Mutational analysis of a nanobody designed against PqqD

The starting design is a 117-residue nanobody that sits against a largely helical face of its target and an adjoining strand, mainly through CDR1 and CDR3. The target is the pyrroloquinoline quinone biosynthesis peptide chaperone PqqD from Acidianus, and the sequence used may be one domain of it. All structures and outcomes here reflect a computer model's prediction of the interface, not laboratory measurement.

Target sequence: MSFFNIKNKVKLRKEKNGTVLFDIENEKVYVLNSTAEEIINKIKEGKSLEEIIKELKEEYQDPENKIEDDVRKFIDNLREAGILVDSK

Starting design: QVQLQESGGGLVQAGGSLRLSCAASGSDSYIYRMGWYRQAPGKQRELVAVIVRGIPNYADSVKGRFTISRDNAKNTVYLQMDSLRPEDTAVYYCNAEVFGSVVGGYWGQGTQVTVSS

Predicted structure:
Amino acid sequence: MSFFNIKNKVKLRKEKNGTVLFDIENEKVYVLNSTAEEIINKIKEGKSLEEIIKELKEEYQDPENKIEDDVRKFIDNLREAGILVDSK
Amino acid sequence: QVQLQESGGGLVQAGGSLRLSCAASGSDSYIYRMGWYRQAPGKQRELVAVIVRGIPNYADSVKGRFTISRDNAKNTVYLQMDSLRPEDTAVYYCNAEVFGSVVGGYWGQGTQVTVSS
Repeated sequence: MSFFNIKNKVKLRKEKNGTVLFDIENEKVYVLNSTAEEIINKIKEGKSLEEIIKELKEEYQDPENKIEDDVRKFIDNLREAGILVDSK
Repeated sequence: QVQLQESGGGLVQAGGSLRLSCAASGSDSYIYRMGWYRQAPGKQRELVAVIVRGIPNYADSVKGRFTISRDNAKNTVYLQMDSLRPEDTAVYYCNAEVFGSVVGGYWGQGTQVTVSS
């Protein structure tokens, strides 16, 4: 099971049209769409990657099995950017 | 990556109807949100209607006259426009957002809707 933490120097601010992610250490700003925000919120709730994928596939009815790859790509991008770190 | 093809625009008299279609192709990603925006000459682009998980939301100016729907199997969104008014005249743009991405998404080239008095 894969678990992640958001680095302490990353701040999130909920805006009307999305969530803004501030990476203070790298001086970068990301504007997340609602599904990216859902992924981040599930990580903050302590859910594993497998749990996150399962829940999102149930919410969005993913018959073509596209959501798993989308979630993995999003998480890998945030890990490469140093925003997420593996836990345990 | 996502390509959007709009159709169904044209010239219509006030009180008439048009149906817009937008087909999405070329994406391996899940398209979770599709919608329509419009831009009249000299005005900012504005949201008309959006559909997420089968739930539509409308701008106040079109509620009760426009209906958005989506065929998930075809990745196609429709906008049924009834009781058209001259102020509905605009270029209508299709928009799609994919799962786990930044805000903004993909845009079509637009289709002209002209409503005459």

Residues are numbered sequentially along each chain, not by an antibody scheme. In CDR3, binder Phe99 lies among target Thr35, Ile39, Leu56, Tyr60, Ile67, Asp70 and Val71. The backbone around it, at Val98, Gly100 and Ser101, hydrogen bonds to target Asn33 and Thr35, while binder Val103 rests on target Val31 and Asn33. In CDR1, binder Tyr30 lies against target Tyr60 and Ile67, binder Tyr32 meets target Asn33, Ser34, Thr35 and Tyr60, and hydrogen bonds link the loop to target Lys66 and Asp70. CDR2 contributes Arg53, which leans on target Tyr60.

The first variant carries Val102Leu in CDR3 and is predicted to bind better than the starting design. Valine only grazes target Val31 and Asn33, whereas leucine reaches the target's Tyr30, Phe74 and Leu78. The longer side chain probably buries more of this hydrophobic patch. Elsewhere, among other shifts, binder Arg53 gains a salt bridge to target Glu59. This variant becomes the current lead.

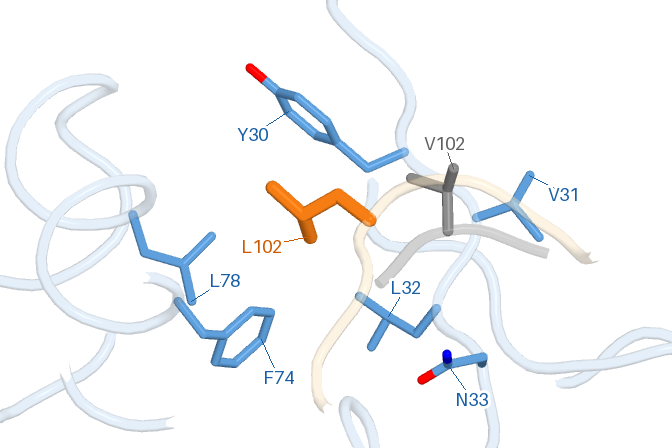
Val102Leu is shown near target Tyr30, Phe74 and Leu78, with the old side chain in gray, the new one in orange and target residues in blue. Each close-up shows one of several predicted models, with close polar atoms joined by dashes; the text counts only contacts that most of the models share.

Adding Gly100Ala in CDR3 is expected to enhance affinity. The backbone hydrogen bond to target Thr35 persists, and the new methyl group meets target Phe74. Alanine may both fill a small space and make the loop less flexible than glycine does. The mutation is carried forward.

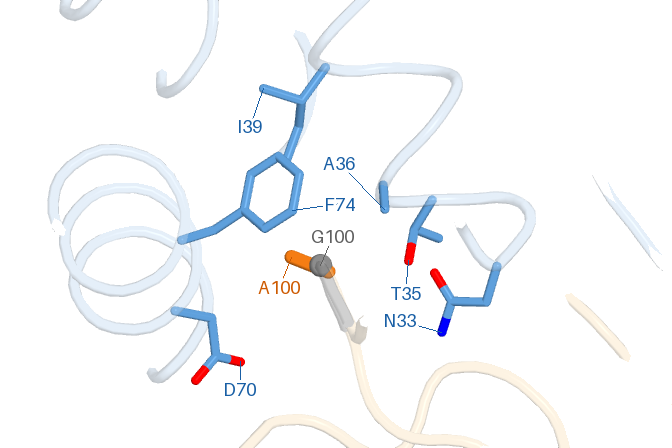
Gly100Ala is shown with target Asn33, Thr35 and Phe74.

A variant combining Tyr30Arg in CDR1 with Phe99Leu and Ser101Glu in CDR3 is predicted to bind far worse. In the current lead, the binder's rings at 30 and 99 both contact target Tyr60 and Ile67, and the Ser101 backbone bonds to target Asn33. The variant cannot be placed reliably on the target, so its contacts are unknown. Losing two aromatic rings while adding two charges is a plausible cause, but no single mutation can be blamed. The current lead stays.

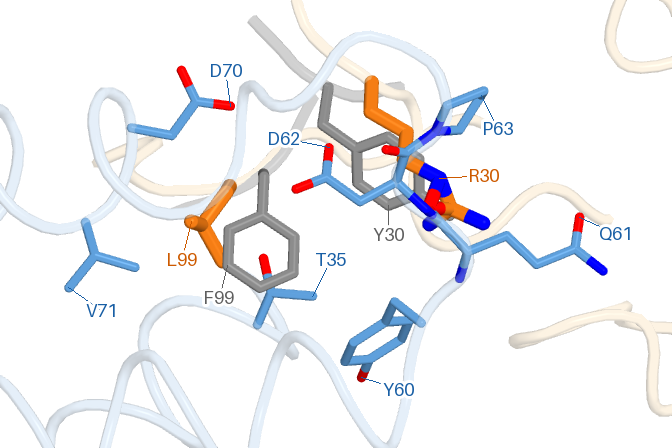
Phe99Leu and Tyr30Arg are shown with target Thr35, Tyr60, Asp70 and Val71.

With Arg53Lys in CDR2, the design is predicted to bind better. Arginine at this stage contacts only target Tyr60, its earlier salt bridge no longer evident. Lysine keeps that contact, lies along target Glu59 and forms a salt bridge with it, suggesting that the shorter side chain positions its charge better for this carboxylate. Lys53 joins the current lead.

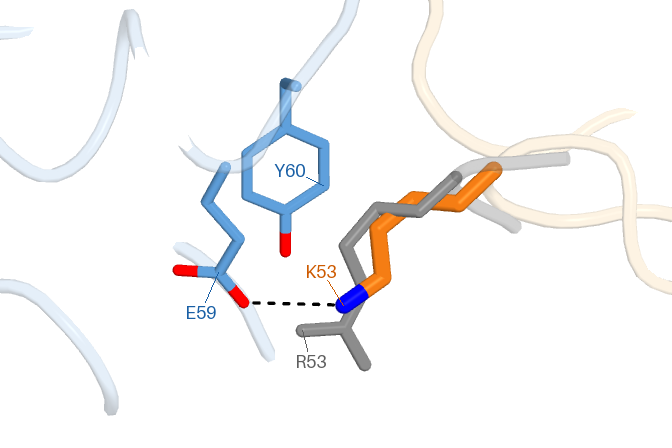
Arg53Lys is shown beside target Glu59 and Tyr60.

Pairing Tyr30Val with Leu102Phe is expected to reduce affinity sharply. Binder Tyr30 spans target Tyr60, Gln61, Asp62 and Ile67 and hydrogen bonds to the Gln61 backbone. Valine keeps the backbone bond to target Asp70 but otherwise reaches only Lys66 and Ile67. Phe102 retains leucine's present partners, target Tyr30, Leu32 and Phe74, and adds Leu78. The smaller footprint at 30, the extra bulk at 102 or both could be responsible, and neither mutation is kept.

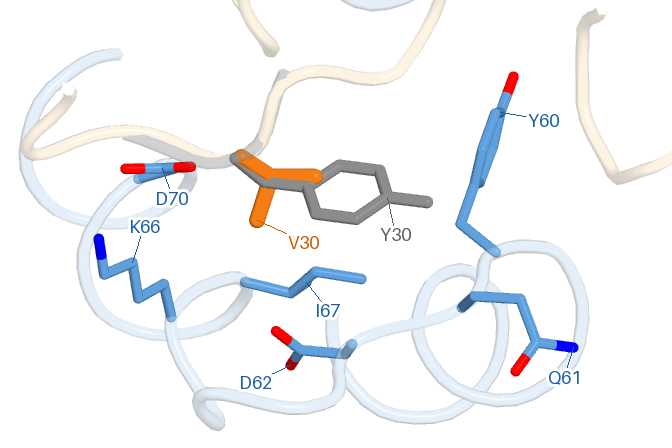
Tyr30Val is shown with target Tyr60, Gln61, Lys66 and Ile67.

The next variant combines Tyr30Phe and Ile31Leu in CDR1 with Val98Ala in CDR3, and is predicted to bind better. Phe30 covers the same target residues as tyrosine, giving up only the hydrogen bond to Gln61. Residue 31 has no stable target contact in either form, and Ala98 preserves the backbone bond to target Asn33. Binder Asn72, in the framework, newly touches target Pro63. These small differences do not clearly explain the gain or assign it to one mutation. All three are carried forward.

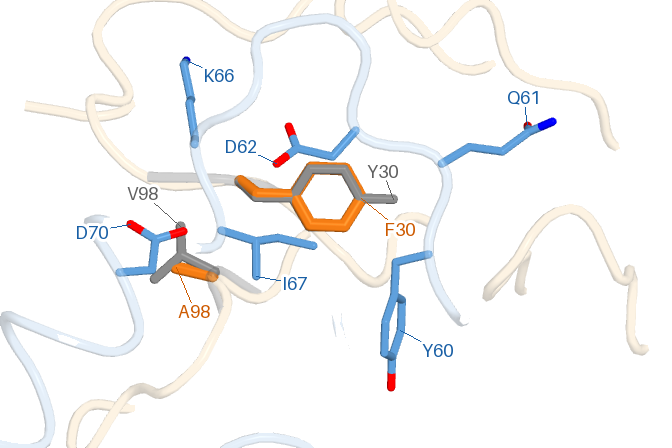
Tyr30Phe and Val98Ala are shown with target Tyr60, Gln61, Ile67 and Asp70.

Ser29Glu, alone in CDR1, is expected to reduce affinity greatly. Serine hydrogen bonds to target Asp70, whereas glutamate only brushes Asp70 and Lys66. Binder Phe30 and Tyr32 also lose contact with target Asp62 and Ser34, respectively. A likely explanation is that the new carboxylate is repelled by Asp70 and unsettles the loop. The current lead keeps Ser29.

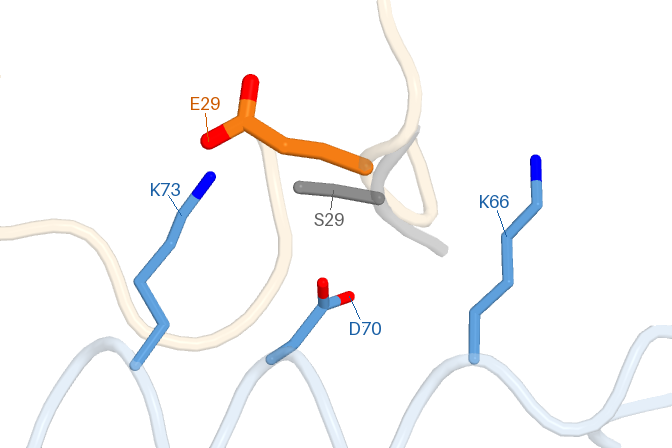
Ser29Glu is shown near target Lys66, Asp70 and Lys73.

Asp28Ser in CDR1, together with the reversions Leu31Ile and Ala100Gly, gives a variant predicted to bind much worse. Residue 28 stays at the fringe of target Lys66 and Asp70, and residue 31 still makes no lasting contact. Gly100 keeps its bond to target Thr35 but loses Phe74. That loss agrees with the earlier benefit of alanine here, although this variant does not separate the three mutations. It is set aside.

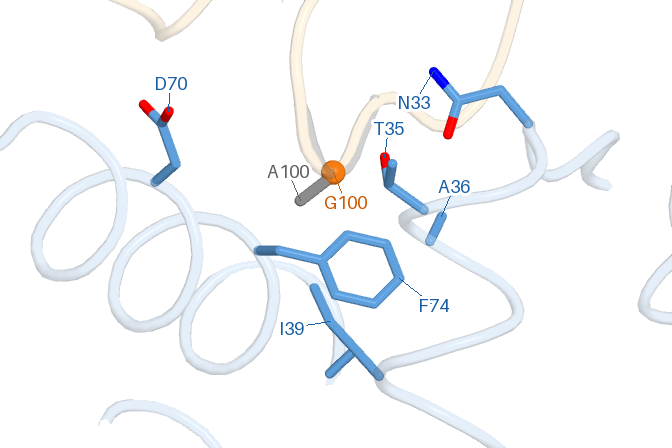
Ala100Gly is shown with target Thr35, Ala36 and Phe74.

When Asp28Ser is paired with Gly104Pro in CDR3, the variant is predicted to bind better. Ser28 remains marginal, skimming target Lys66, Asp70 and now Lys73, and residue 104 has no consistent target contact before or after. Binder Phe30 shifts from target Gln61 and Asp62 to Pro63, and binder Lys53 regains close contact with target Glu59. Direct contacts explain little here. Removing a negative charge near Asp70 or stiffening CDR3 with proline might help, but neither effect is isolated. Both mutations enter the current lead.

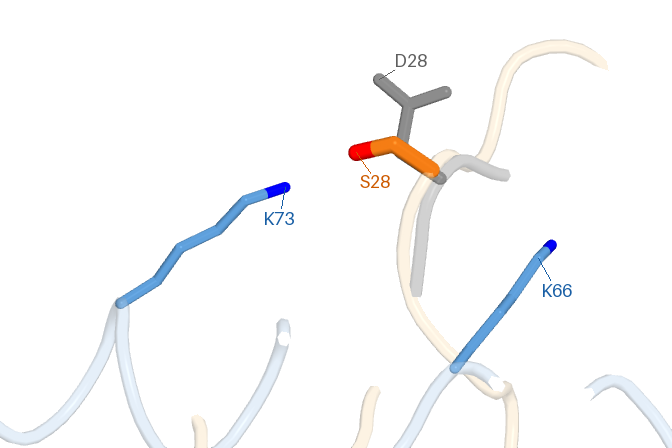
Asp28Ser is shown near target Lys66 and Lys73.

The single mutation Phe30Ser is expected to reduce affinity severely. Phenylalanine rests on target Tyr60, Pro63 and Ile67, and with serine the model finds no dependable arrangement of the complex. A small polar side chain presumably cannot cover this largely nonpolar surface, which points to the ring as an anchor for CDR1. Phe30 is retained.

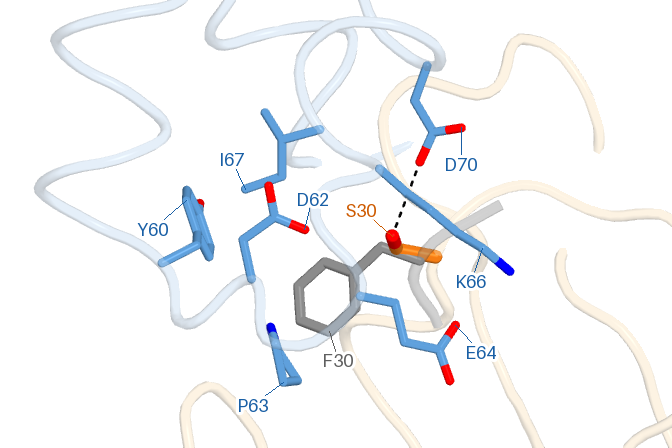
Phe30Ser is shown with target Tyr60, Pro63, Ile67 and Asp70.

A variant with one mutation in each CDR, Ser28Ile, Val52Ala and Leu102Phe, is predicted to bind far worse. Ile28 grazes only target Lys66, and Ala52 loses valine's faint contact with target Tyr60. Phe102 again adds target Leu78, while binder Ser27 and Ser29 lose their hydrogen bonds to target Lys66 and Asp70. Both variants containing Phe102 thus fare poorly despite its wider reach, though each carries other mutations that could be responsible. The current lead is unchanged.

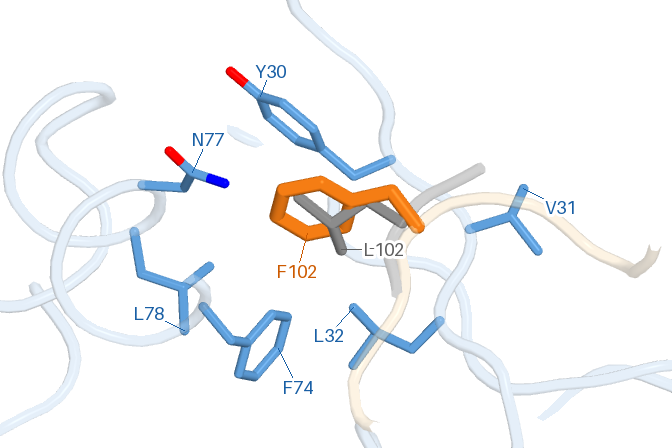
Leu102Phe is shown among target Tyr30, Leu32, Phe74 and Leu78.

Together, Ser28Pro and Ala100Arg are expected to reduce affinity by a wide margin. In the current lead, Ser28 is peripheral and Ala100 sits close against target Thr35 and Phe74. The variant yields no trustworthy bound structure. Arginine may be too large for the space that a methyl group occupies, and proline may distort CDR1, but the two effects cannot be separated. Neither mutation is adopted.

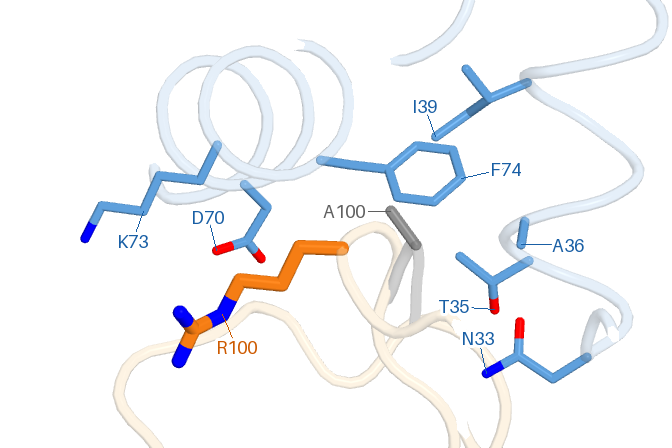
Ala100Arg is shown with target Thr35, Asp70, Lys73 and Phe74.

With Ser28Asp, Phe30Val and Phe99Tyr, the design is predicted to bind much worse, and its position on the target is too uncertain to assign contacts. Valine removes the ring that covers target Tyr60, Pro63 and Ile67. Tyrosine adds a hydroxyl where Phe99 lies among target Thr35, Leu56, Tyr60, Ile67 and Asp70, and burying such a group without a partner is generally costly. Either change, or the restored charge at 28, could contribute. The current lead stands.

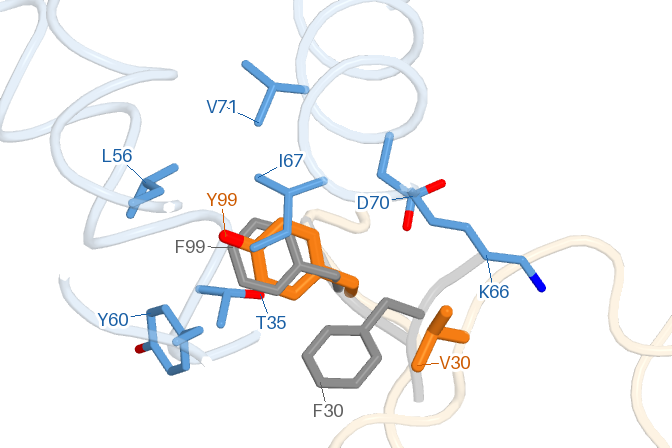
Phe99Tyr and Phe30Val are shown with target Thr35, Leu56, Tyr60 and Ile67.

Ser29Gln leaves predicted affinity about the same. Glutamine lies against target Asp70 without making serine's hydrogen bond, so that bond appears replaceable. Because glutamine resembles glutamate in size but is neutral, the result supports charge as the problem with Ser29Glu, although that variant also carried Asp28. Ser29 stays in the current lead.

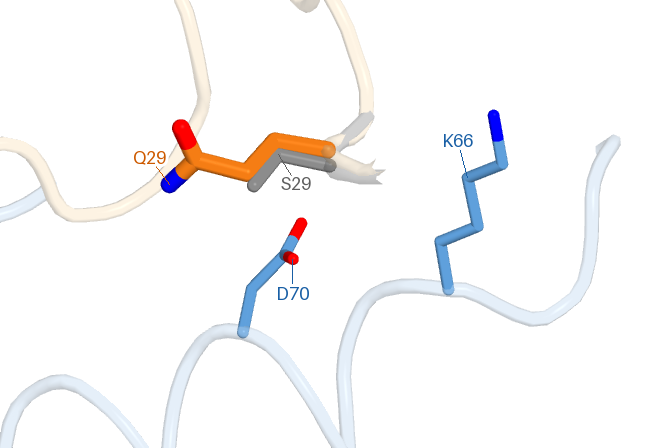
Ser29Gln is shown beside target Lys66 and Asp70.

Leu102Ile is expected to reduce affinity sharply. Leucine contacts target Tyr30, Leu32 and Phe74, whereas isoleucine keeps only the target's Tyr30. The two are equal in size and similarly hydrophobic, so shape is the likely cause. Isoleucine, like the original valine, branches next to the backbone and does not engage Phe74. Leu102 is retained.

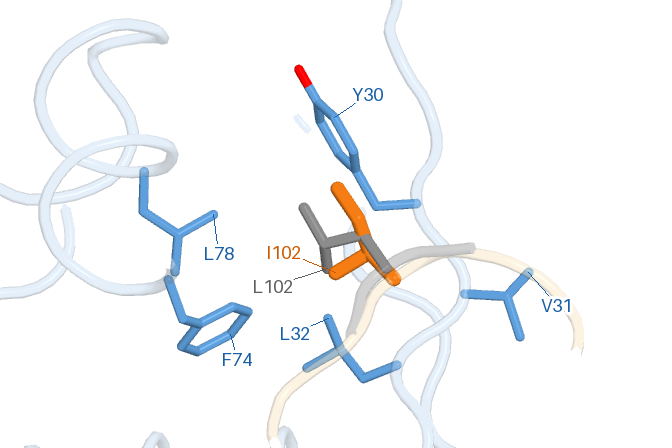
Leu102Ile is shown with target Tyr30, Leu32 and Phe74.

A variant with the reversion Phe30Tyr is predicted to bind about as well as the current lead. Tyrosine keeps target Pro63, Ile67 and the backbone bond to Asp70, and trades contact with Tyr60 for Lys66. The ring therefore seems to matter more than the hydroxyl, and Tyr30Phe alone may not account for the earlier gain that it shared with Ile31Leu and Val98Ala. The current lead keeps Phe30.

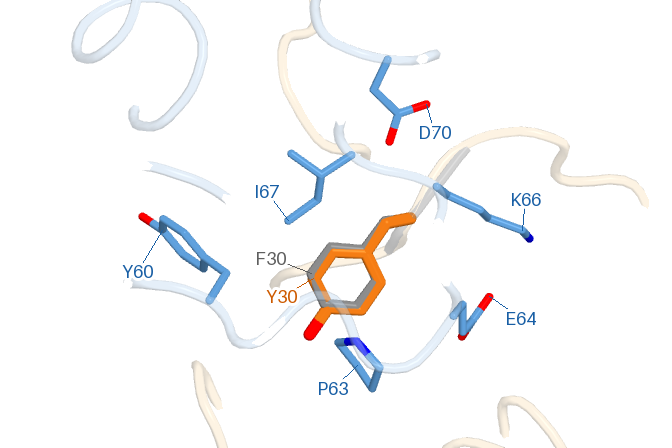
Phe30Tyr is shown with target Tyr60, Pro63, Lys66 and Ile67.

The best design overall carries Asp28Ser, Tyr30Phe, Ile31Leu, Arg53Lys, Val98Ala, Gly100Ala, Val102Leu and Gly104Pro. It is predicted to bind far better than the starting design, and its interface is modelled with confidence.

Final design: QVQLQESGGGLVQAGGSLRLSCAASGSSSFLYRMGWYRQAPGKQRELVAVIVKGIPNYADSVKGRFTISRDNAKNTVYLQMDSLRPEDTAVYYCNAEAFASLVPGYWGQGTQVTVSS

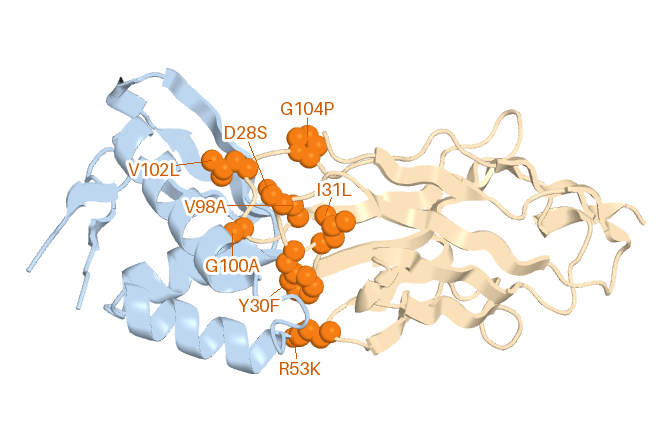
The final complex is shown with the target in pale blue, the binder in pale orange and the side chains that differ from the start as orange spheres.

Against this target, the predictions favor a binder that covers two nonpolar patches with well-fitting side chains. The patch around target Tyr60 and Ile67 takes an aromatic ring at binder position 30, either phenylalanine or tyrosine, alongside Phe99, which is central to the interface although never mutated alone. The patch around target Phe74 prefers alanine at binder position 100 and leucine at 102. Between them, the binder backbone at 98, 100 and 101 hydrogen bonds to target Asn33 and Thr35. At the edges, the predictions favor lysine at binder position 53, opposite target Glu59, and a neutral polar residue at 29, beside target Asp70.

The predictions disfavor a small polar residue at binder position 30, a negative charge at 29, and valine or isoleucine at 102, and they rank glycine below alanine at 100. Valine or arginine at 30, leucine or tyrosine at 99, arginine at 100 and phenylalanine at 102 also warrant caution, though the evidence against them comes only from variants with several mutations.